The starting design is an 89-residue minibinder that lays a helix, two strands and nearby loops against a copper-binding protein from Comamonadaceae. The target sequence may represent one domain of that protein.

Target: MKTGLPSRWAMVMLSMTLVACGESPLPNTTSVSAPTVQALKDAPVMSIALQEVVDTYVLGGTRTDLQRETMTAKLIGSVVVWRFKVYDIAKEDGRYRVVSDLMNGSQPEAVGKLTVVAFVTPNDEQDIQTLLKLTTGSEITVRGKVDGITLRTAIVLSPAELIH

Starting design: NNNNEDGYMKSLTPEKEKQIKDELIKQVISQIKKEDPNIDEVEDIEKQLDEQFDEIFEKAKKAPEYYYAEIKVTLKNGTIYTFKTILLR

Structure prediction before any mutation:
Amino acid sequence: MKTGLPSRWAMVMLSMTLVACGESPLPNTTSVSAPTVQALKDAPVMSIALQEVVDTYVLGGTRTDLQRETMTAKLIGSVVVWRFKVYDIAKEDGRYRVVSDLMNGSQPEAVGKLTVVAFVTPNDEQDIQTLLKLTTGSEITVRGKVDGITLRTAIVLSPAELIH
Amino acid sequence: NNNNEDGYMKSLTPEKEKQIKDELIKQVISQIKKEDPNIDEVEDIEKQLDEQFDEIFEKAKKAPEYYYAEIKVTLKNGTIYTFKTILLR
């Protein structure tokens, strides 16, 4: 259940004893199925603004570690609906990896930027055609479960679905 | 060639690039300390990260669009921490 990961996005090769900081506790990524995406459709949506999350995690900003820990506790595992501009899309492991444009912190002290990485599962052929037509700078809206925040540089949504 | 100046990573001043690197190093160390609060090899960890982030930043500047970075920290006892992130060009 751990060594058989197809690798590749597995920031975690978590056997019961091997621990990596920033681990993704995706125990069986190949076991993700349609019920997981269906659960997104029915889940309550946390109404936190994407910019508030960006401001919390951007490197060099004015937020504290306590503020980030507080945000993480409520954000991880929550479902959000966010609109952002696309930087790139690639097909990966039966899903579409959508990377957003870099987002700036609103604070002048911030030196870093954040991106959203959403692993989108298309619901139908229309979704696939929409994803294939998107280009850099297009805006999309996704519904997704917040899976993690990677080194204060990326917010990962997995699973996610396109909202039209 | 010379048209890469418009990328995010290439547009950073040396001072901001160093600040971002230092913050990333701090983040990795902080996450390791959450798993091993008694870690006492911080200087060696910092050296490993400094070398790896230097290489990662240069690769990100040369990437066509973005670079998936993998960072590995090896402790004296053989434990390996692996971190992944994405750096947009």

All structures and changes in binding described here are computational predictions, and none has been checked by experiment.

Along the binder's first helix, Q19 and I20 rest on target V111, E23 and L24 on target L59, and Q27 and V28 on target L151. In its first strand, Y66 and Y68 hydrogen bond to target R97, with Y66 also reaching target D88. Its second strand runs from F83, beside target L151, to L88, which sits among target Y87, V99, L102 and T115. The binder loop residues Y8 and E65 make further contacts. Every mutation is in the binder and is made on the running best, initially this design.

## Trial 1: R89Y

R89Y ranks worse than the starting design and is not kept. The binder's terminal arginine only grazes target Y87, and the tyrosine variant cannot be placed on the target with confidence. So slight a contact does not explain the loss.

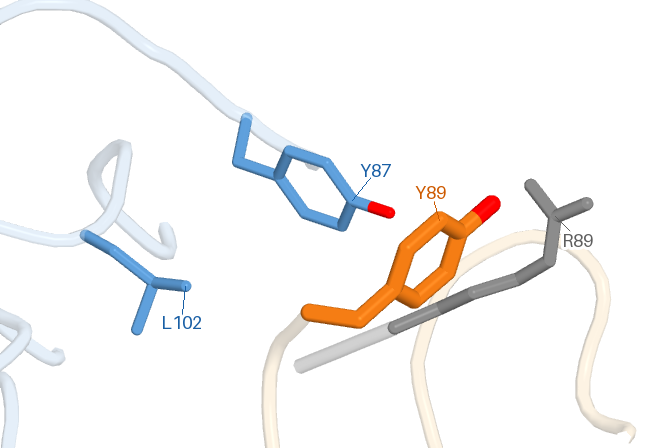
R89Y near target Y87 and L102, with the old side chain in gray, the new one in orange and target residues in blue. Each close-up shows one of several predicted models, with close polar atoms joined by dashes; the text follows the consensus of the predictions, so the two can differ.

## Trial 2: I71L

I71L is predicted to diminish binding and is set aside. Binder I71, in the first strand, makes marginal contact with target L151, and the variant has no reliable pose. Leucine is similarly hydrophobic, so the cost may lie in losing the beta-branched shape that suits a strand.

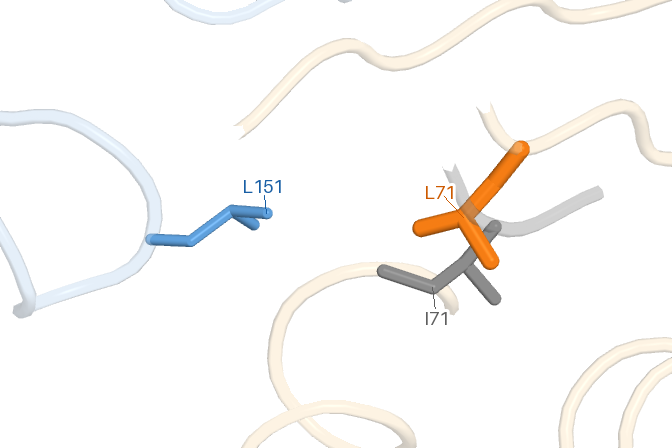
I71L beside target L151.

## Trial 3: Y68V

Predicted binding is reduced by Y68V, and the starting design stays. The first-strand tyrosine lies against target R97 and hydrogen bonds to it. Valine is short and nonpolar, which probably deprives the arginine of a polar partner, although the variant's placement is too uncertain to confirm this.

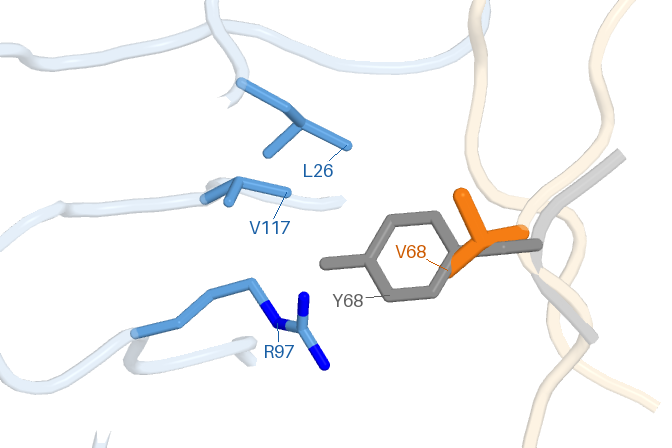
Y68V with target L26, R97 and V117.

## Trial 4: F83D

F83D is predicted to be tolerated, ranking about level with the running best without replacing it. The binder shifts, and aspartate lies against target L151 as phenylalanine did. Since a small charged residue can stand in for the ring, this second-strand position appears not to depend on aromatic packing.

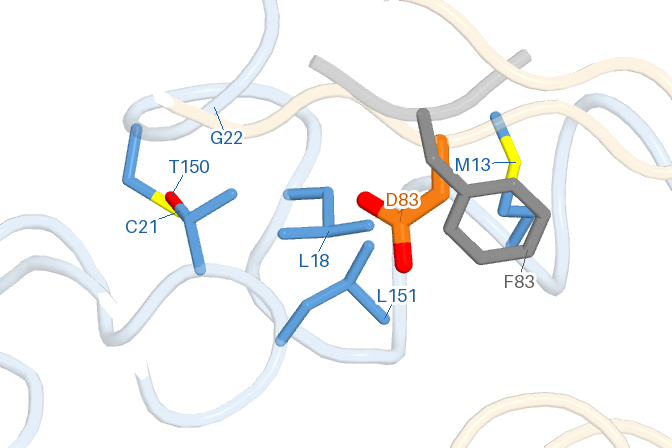
F83D with target residues including M13, L18, T150 and L151.

## Trial 5: K84T

K84T ranks far worse and is dropped. Binder K84, in the second strand, leans on target M11, and no dependable pose emerges with threonine. Lysine's long aliphatic stem can pack against methionine, and the shorter threonine may lack the reach. Loss of the positive charge could also contribute.

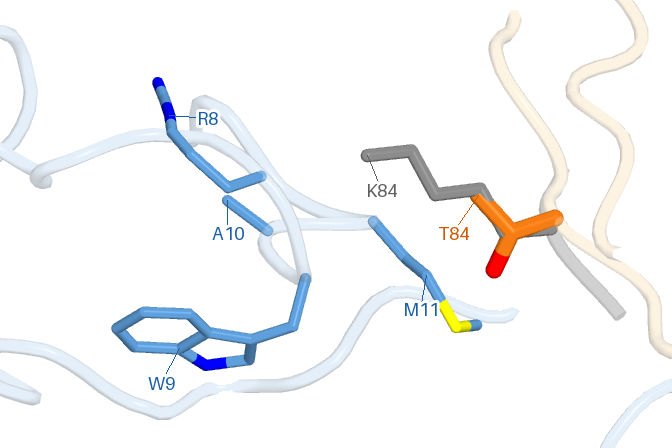
K84T overlaid on the earlier pose, near target R8, W9, A10 and M11.

## Trial 6: E23Y+R89Y

E23Y+R89Y is predicted to be highly damaging, and neither mutation is kept. Binder E23 in the first helix originally contacts target L59, while binder R89 brushes target Y87. The variant's binding mode is unresolved. R89Y alone is less harmful, which suggests that tyrosine at position 23 adds a cost, at least in this pairing.

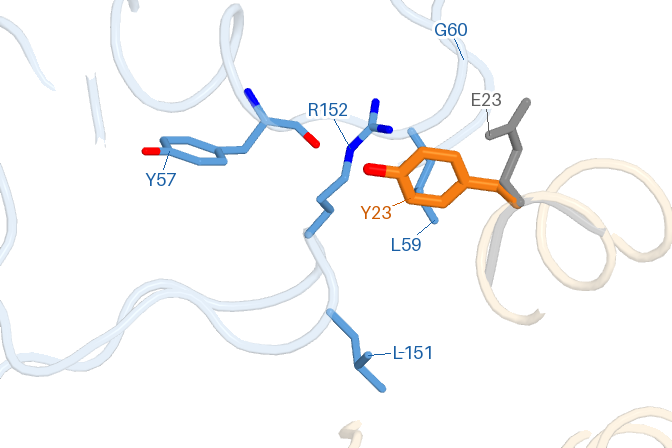
E23Y superimposed on the earlier pose, with target Y57, L59, G60, L151 and R152.

## Trial 7: Y8D+L24H

With Y8D+L24H, predicted binding is sharply reduced, so the running best stands. Binder Y8 lies against target L102 and K113 and hydrogen bonds to the backbone of target V111, while binder L24 covers target L59. The variant cannot be positioned reliably. Both mutations bring more polar groups to hydrophobic contacts, a plausible cause, but their effects cannot be separated.

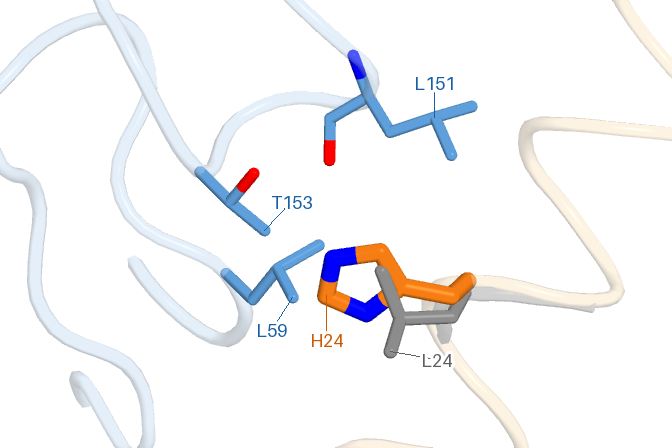
L24H laid onto the earlier pose, with target L59, L151 and T153.

## Trial 8: Y8Q

Y8Q ranks far worse and is discarded. No trustworthy pose is found, and this time the loss traces to the loop tyrosine alone. Glutamine can form hydrogen bonds, but it probably cannot both cover target L102 and K113 and reach the V111 backbone as the ring and its hydroxyl do.

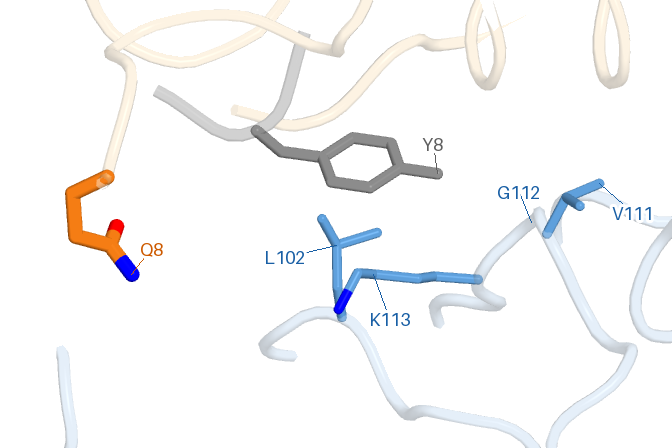
Y8Q overlaid on the earlier pose, with target L102, V111, G112 and K113.

## Trial 9: V28I+R89I

V28I+R89I is predicted to diminish binding greatly and is not carried forward. Binder V28 sits against target L151 from the first helix, and binder R89 lightly touches target Y87. The variant's contacts are uncertain. An extra carbon at position 28 might crowd the helix, but replacing R89 is already unfavorable in trial 1, so either mutation could be responsible.

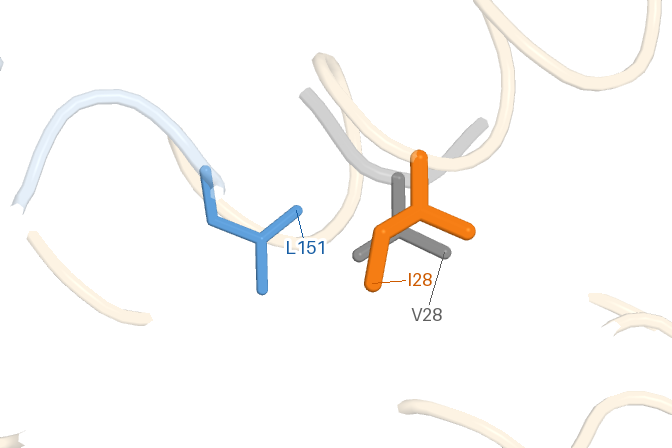
V28I next to target L151.

## Trial 10: E23F+K84Q

The pair E23F+K84Q ranks far worse, leaving the running best in place. It alters the helix contact with target L59 and the strand contact with target M11, and yields no credible pose. The result echoes the earlier losses involving an aromatic residue at binder position 23 or removal of K84, without isolating either mutation.

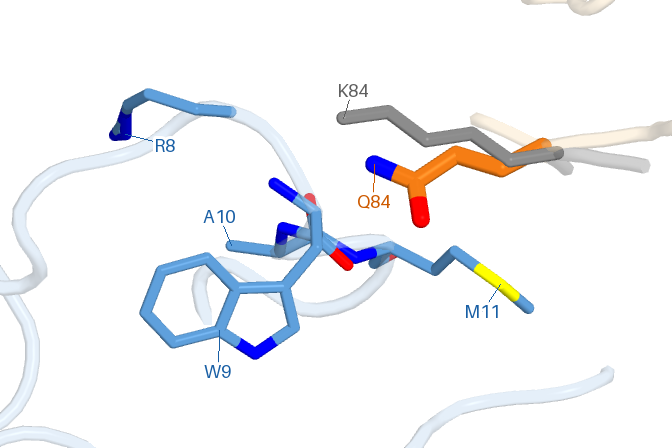
K84Q superimposed on the earlier pose, near target R8, W9, A10 and M11.

## Trial 11: R89H

R89H is predicted to be strongly damaging, and arginine is retained. As with tyrosine here, the binder cannot be placed with confidence. Histidine is mostly uncharged at neutral pH, so all the replacements at this position share a loss of positive charge. That may matter, but the arginine's faint contact with target Y87 does not account for so large an effect.

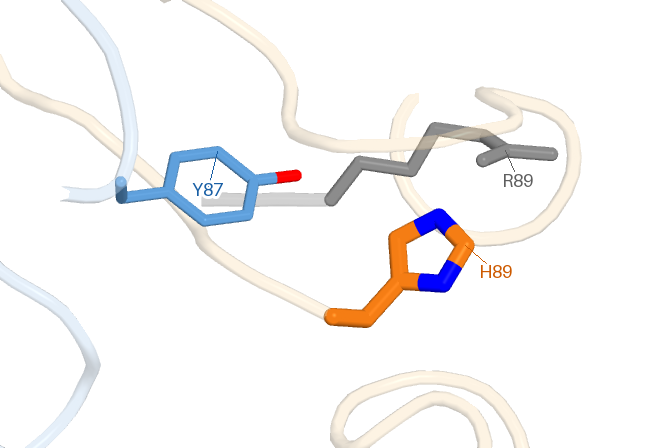
R89H beside target Y87.

## Trial 12: Y68D

Y68D ranks far better and becomes the running best. A salt bridge to target R97 replaces the tyrosine's hydrogen bond and packing with that residue. The pose shifts, and binder Y66 gives up its own hydrogen bond to R97. Together with Y68V, this suggests that the position rewards a polar partner for the arginine: valine offers none, tyrosine a neutral one and aspartate an opposite charge.

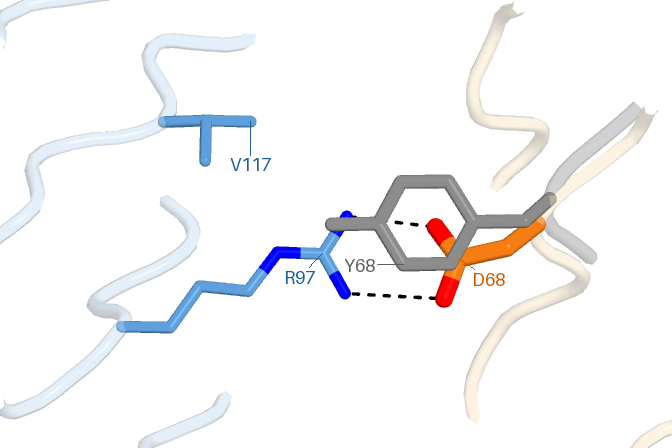
Y68D with target R97 and V117.

## Trial 13: Y8L

Adding Y8L to the design carrying D68 greatly reduces predicted binding, so Y8 stays. The variant has no well-defined pose. Leucine could offer hydrophobic surface to target L102, but its side chain cannot hydrogen bond to the backbone of target V111. With both glutamine and leucine disfavored, the site seems to need tyrosine's combination of a flat ring and a hydroxyl.

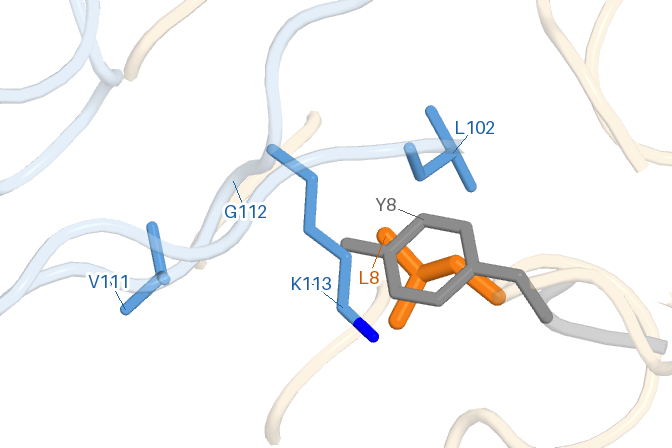
Y8L laid onto the earlier pose, with target L102, V111, G112 and K113.

## Trial 14: L87F

L87F is predicted to boost binding and joins Y68D in the running best. Binder L87, in the second strand, has no persistent target contact, and phenylalanine only skims target T153. As the binder shifts, however, its T85 gains hydrogen bonds to the backbone and side chain of target T150. Packing is lost between binder T85 and target L151, and between binder E65 and target Y87. The benefit is probably indirect, arising from how the strand settles.

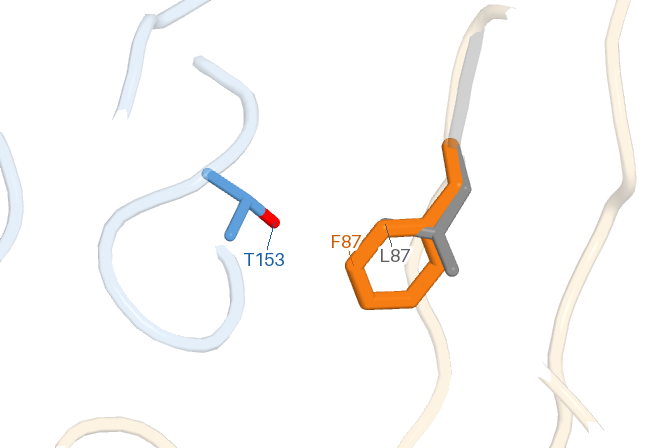
L87F near target T153.

## Trial 15: K34T+E65K

Predicted binding is improved by K34T+E65K, and both mutations are carried forward. Binder E65 holds a negative charge close to target D88. In the shifted pose, K65 forms a salt bridge with D88, lies against both it and target Y87, and preserves the backbone hydrogen bond to Y87. In the first helix, K34T removes a salt bridge to target E69 and leaves no lasting contact. Turning repulsion into attraction at D88 is a plausible explanation, but neither mutation is tested alone.

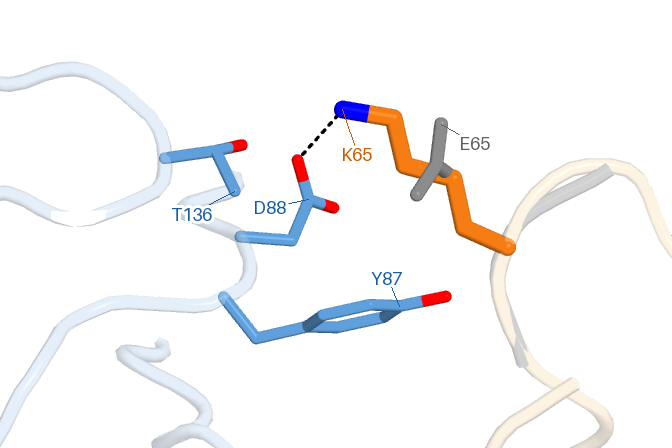
E65K with target Y87, D88 and T136.

## Trial 16: E23R

E23R leaves predicted binding essentially unchanged and is not adopted. Arginine maintains the helix contact with target L59 and extends to G60. The pose moves, separating binder Q19 from target V111 and breaking the salt bridge between binder K65 and target D88, so gains and losses may cancel. Position 23 appears to accept a long, flexible side chain of either charge.

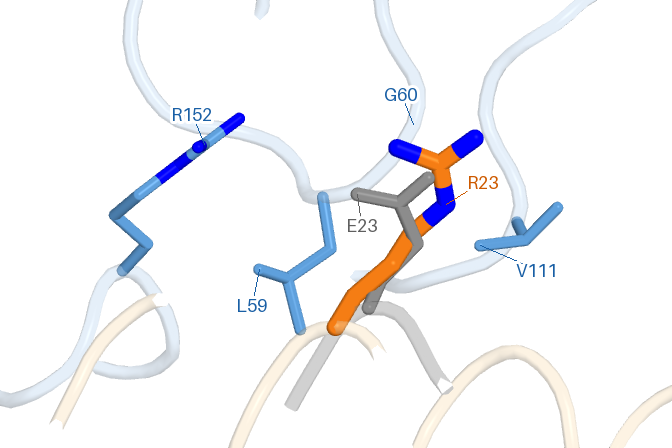
E23R with target L59, G60, V111 and R152.

## Trial 17: I20G+I86R

I20G+I86R is predicted to be severely damaging and is dropped. Binder I20 rests on target V111 and G112, and binder I86 on target V99, whereas the variant has no reliable placement. Glycine removes a side chain and tends to destabilize helices, while arginine brings a charge to a hydrophobic contact near target R97. Either could account for the loss.

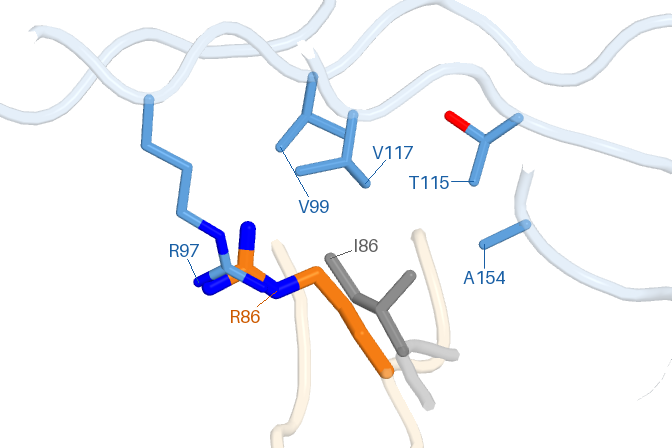
I86R overlaid on the earlier pose, with target R97, V99, T115, V117 and A154.

## Trial 18: Y66R+T85S

Y66R+T85S ranks far worse, and the running best is retained. In a shifted pose, binder R66 exchanges the tyrosine's packing against target D88 for a salt bridge, but also approaches the like charge of target R97. Binder S85 keeps the hydrogen bond to target T153 and loses those to T150. Repulsion, lost hydrogen bonds or both may outweigh the new salt bridge.

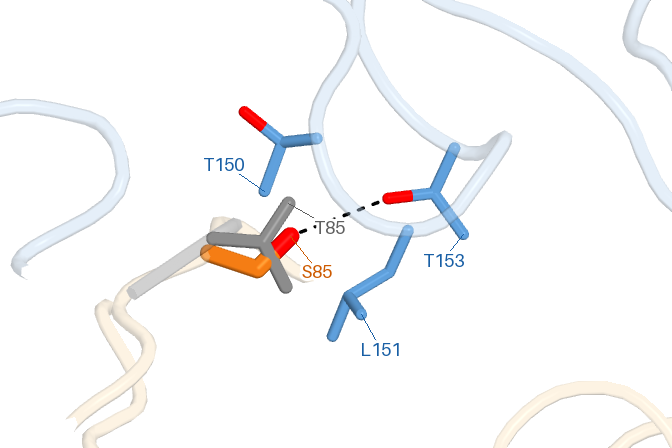
T85S with target T150, L151 and T153, the old binder laid onto the new pose.

## The final design and what the predictions favor

The best design overall carries K34T+E65K+Y68D+L87F and ranks far better than the start, with a confidently predicted interface.

Final design: NNNNEDGYMKSLTPEKEKQIKDELIKQVISQIKTEDPNIDEVEDIEKQLDEQFDEIFEKAKKAPKYYDAEIKVTLKNGTIYTFKTIFLR

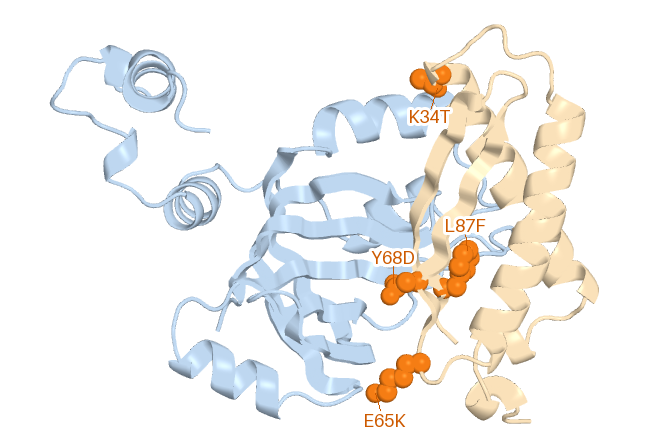
The whole final complex, with the target in pale blue, the binder in pale orange and side chains that differ from the start as orange spheres.

The predictions favor a binder that complements the neighboring charges of target R97 and D88. Aspartate at binder position 68, facing R97, has the clearest support. Lysine at 65 suits D88, although it is assessed only together with K34T. Tyrosine remains at 66, where a positive charge risks repelling R97.

Around these charges, the modelled interface rests on binder Y8, with its ring against target L102 and K113 and its hydrogen bond to the V111 backbone. Hydrophobic side chains at binder positions 20, 24, 28, 86 and 88 cover target V111, L59, L151, V99 and L102, though none is varied alone. Threonine at binder position 85 bonds to target T150 and T153, an arrangement apparently helped by phenylalanine at 87.

Binder position 83 tolerates aspartate and position 23 arginine. The predictions argue against replacing binder Y8, K84 or R89, and against valine at 68 or leucine at 71. On the weaker evidence of paired mutations, they also disfavor aromatic residues at 23, and glycine or polar side chains at the hydrophobic positions 20, 24 and 86.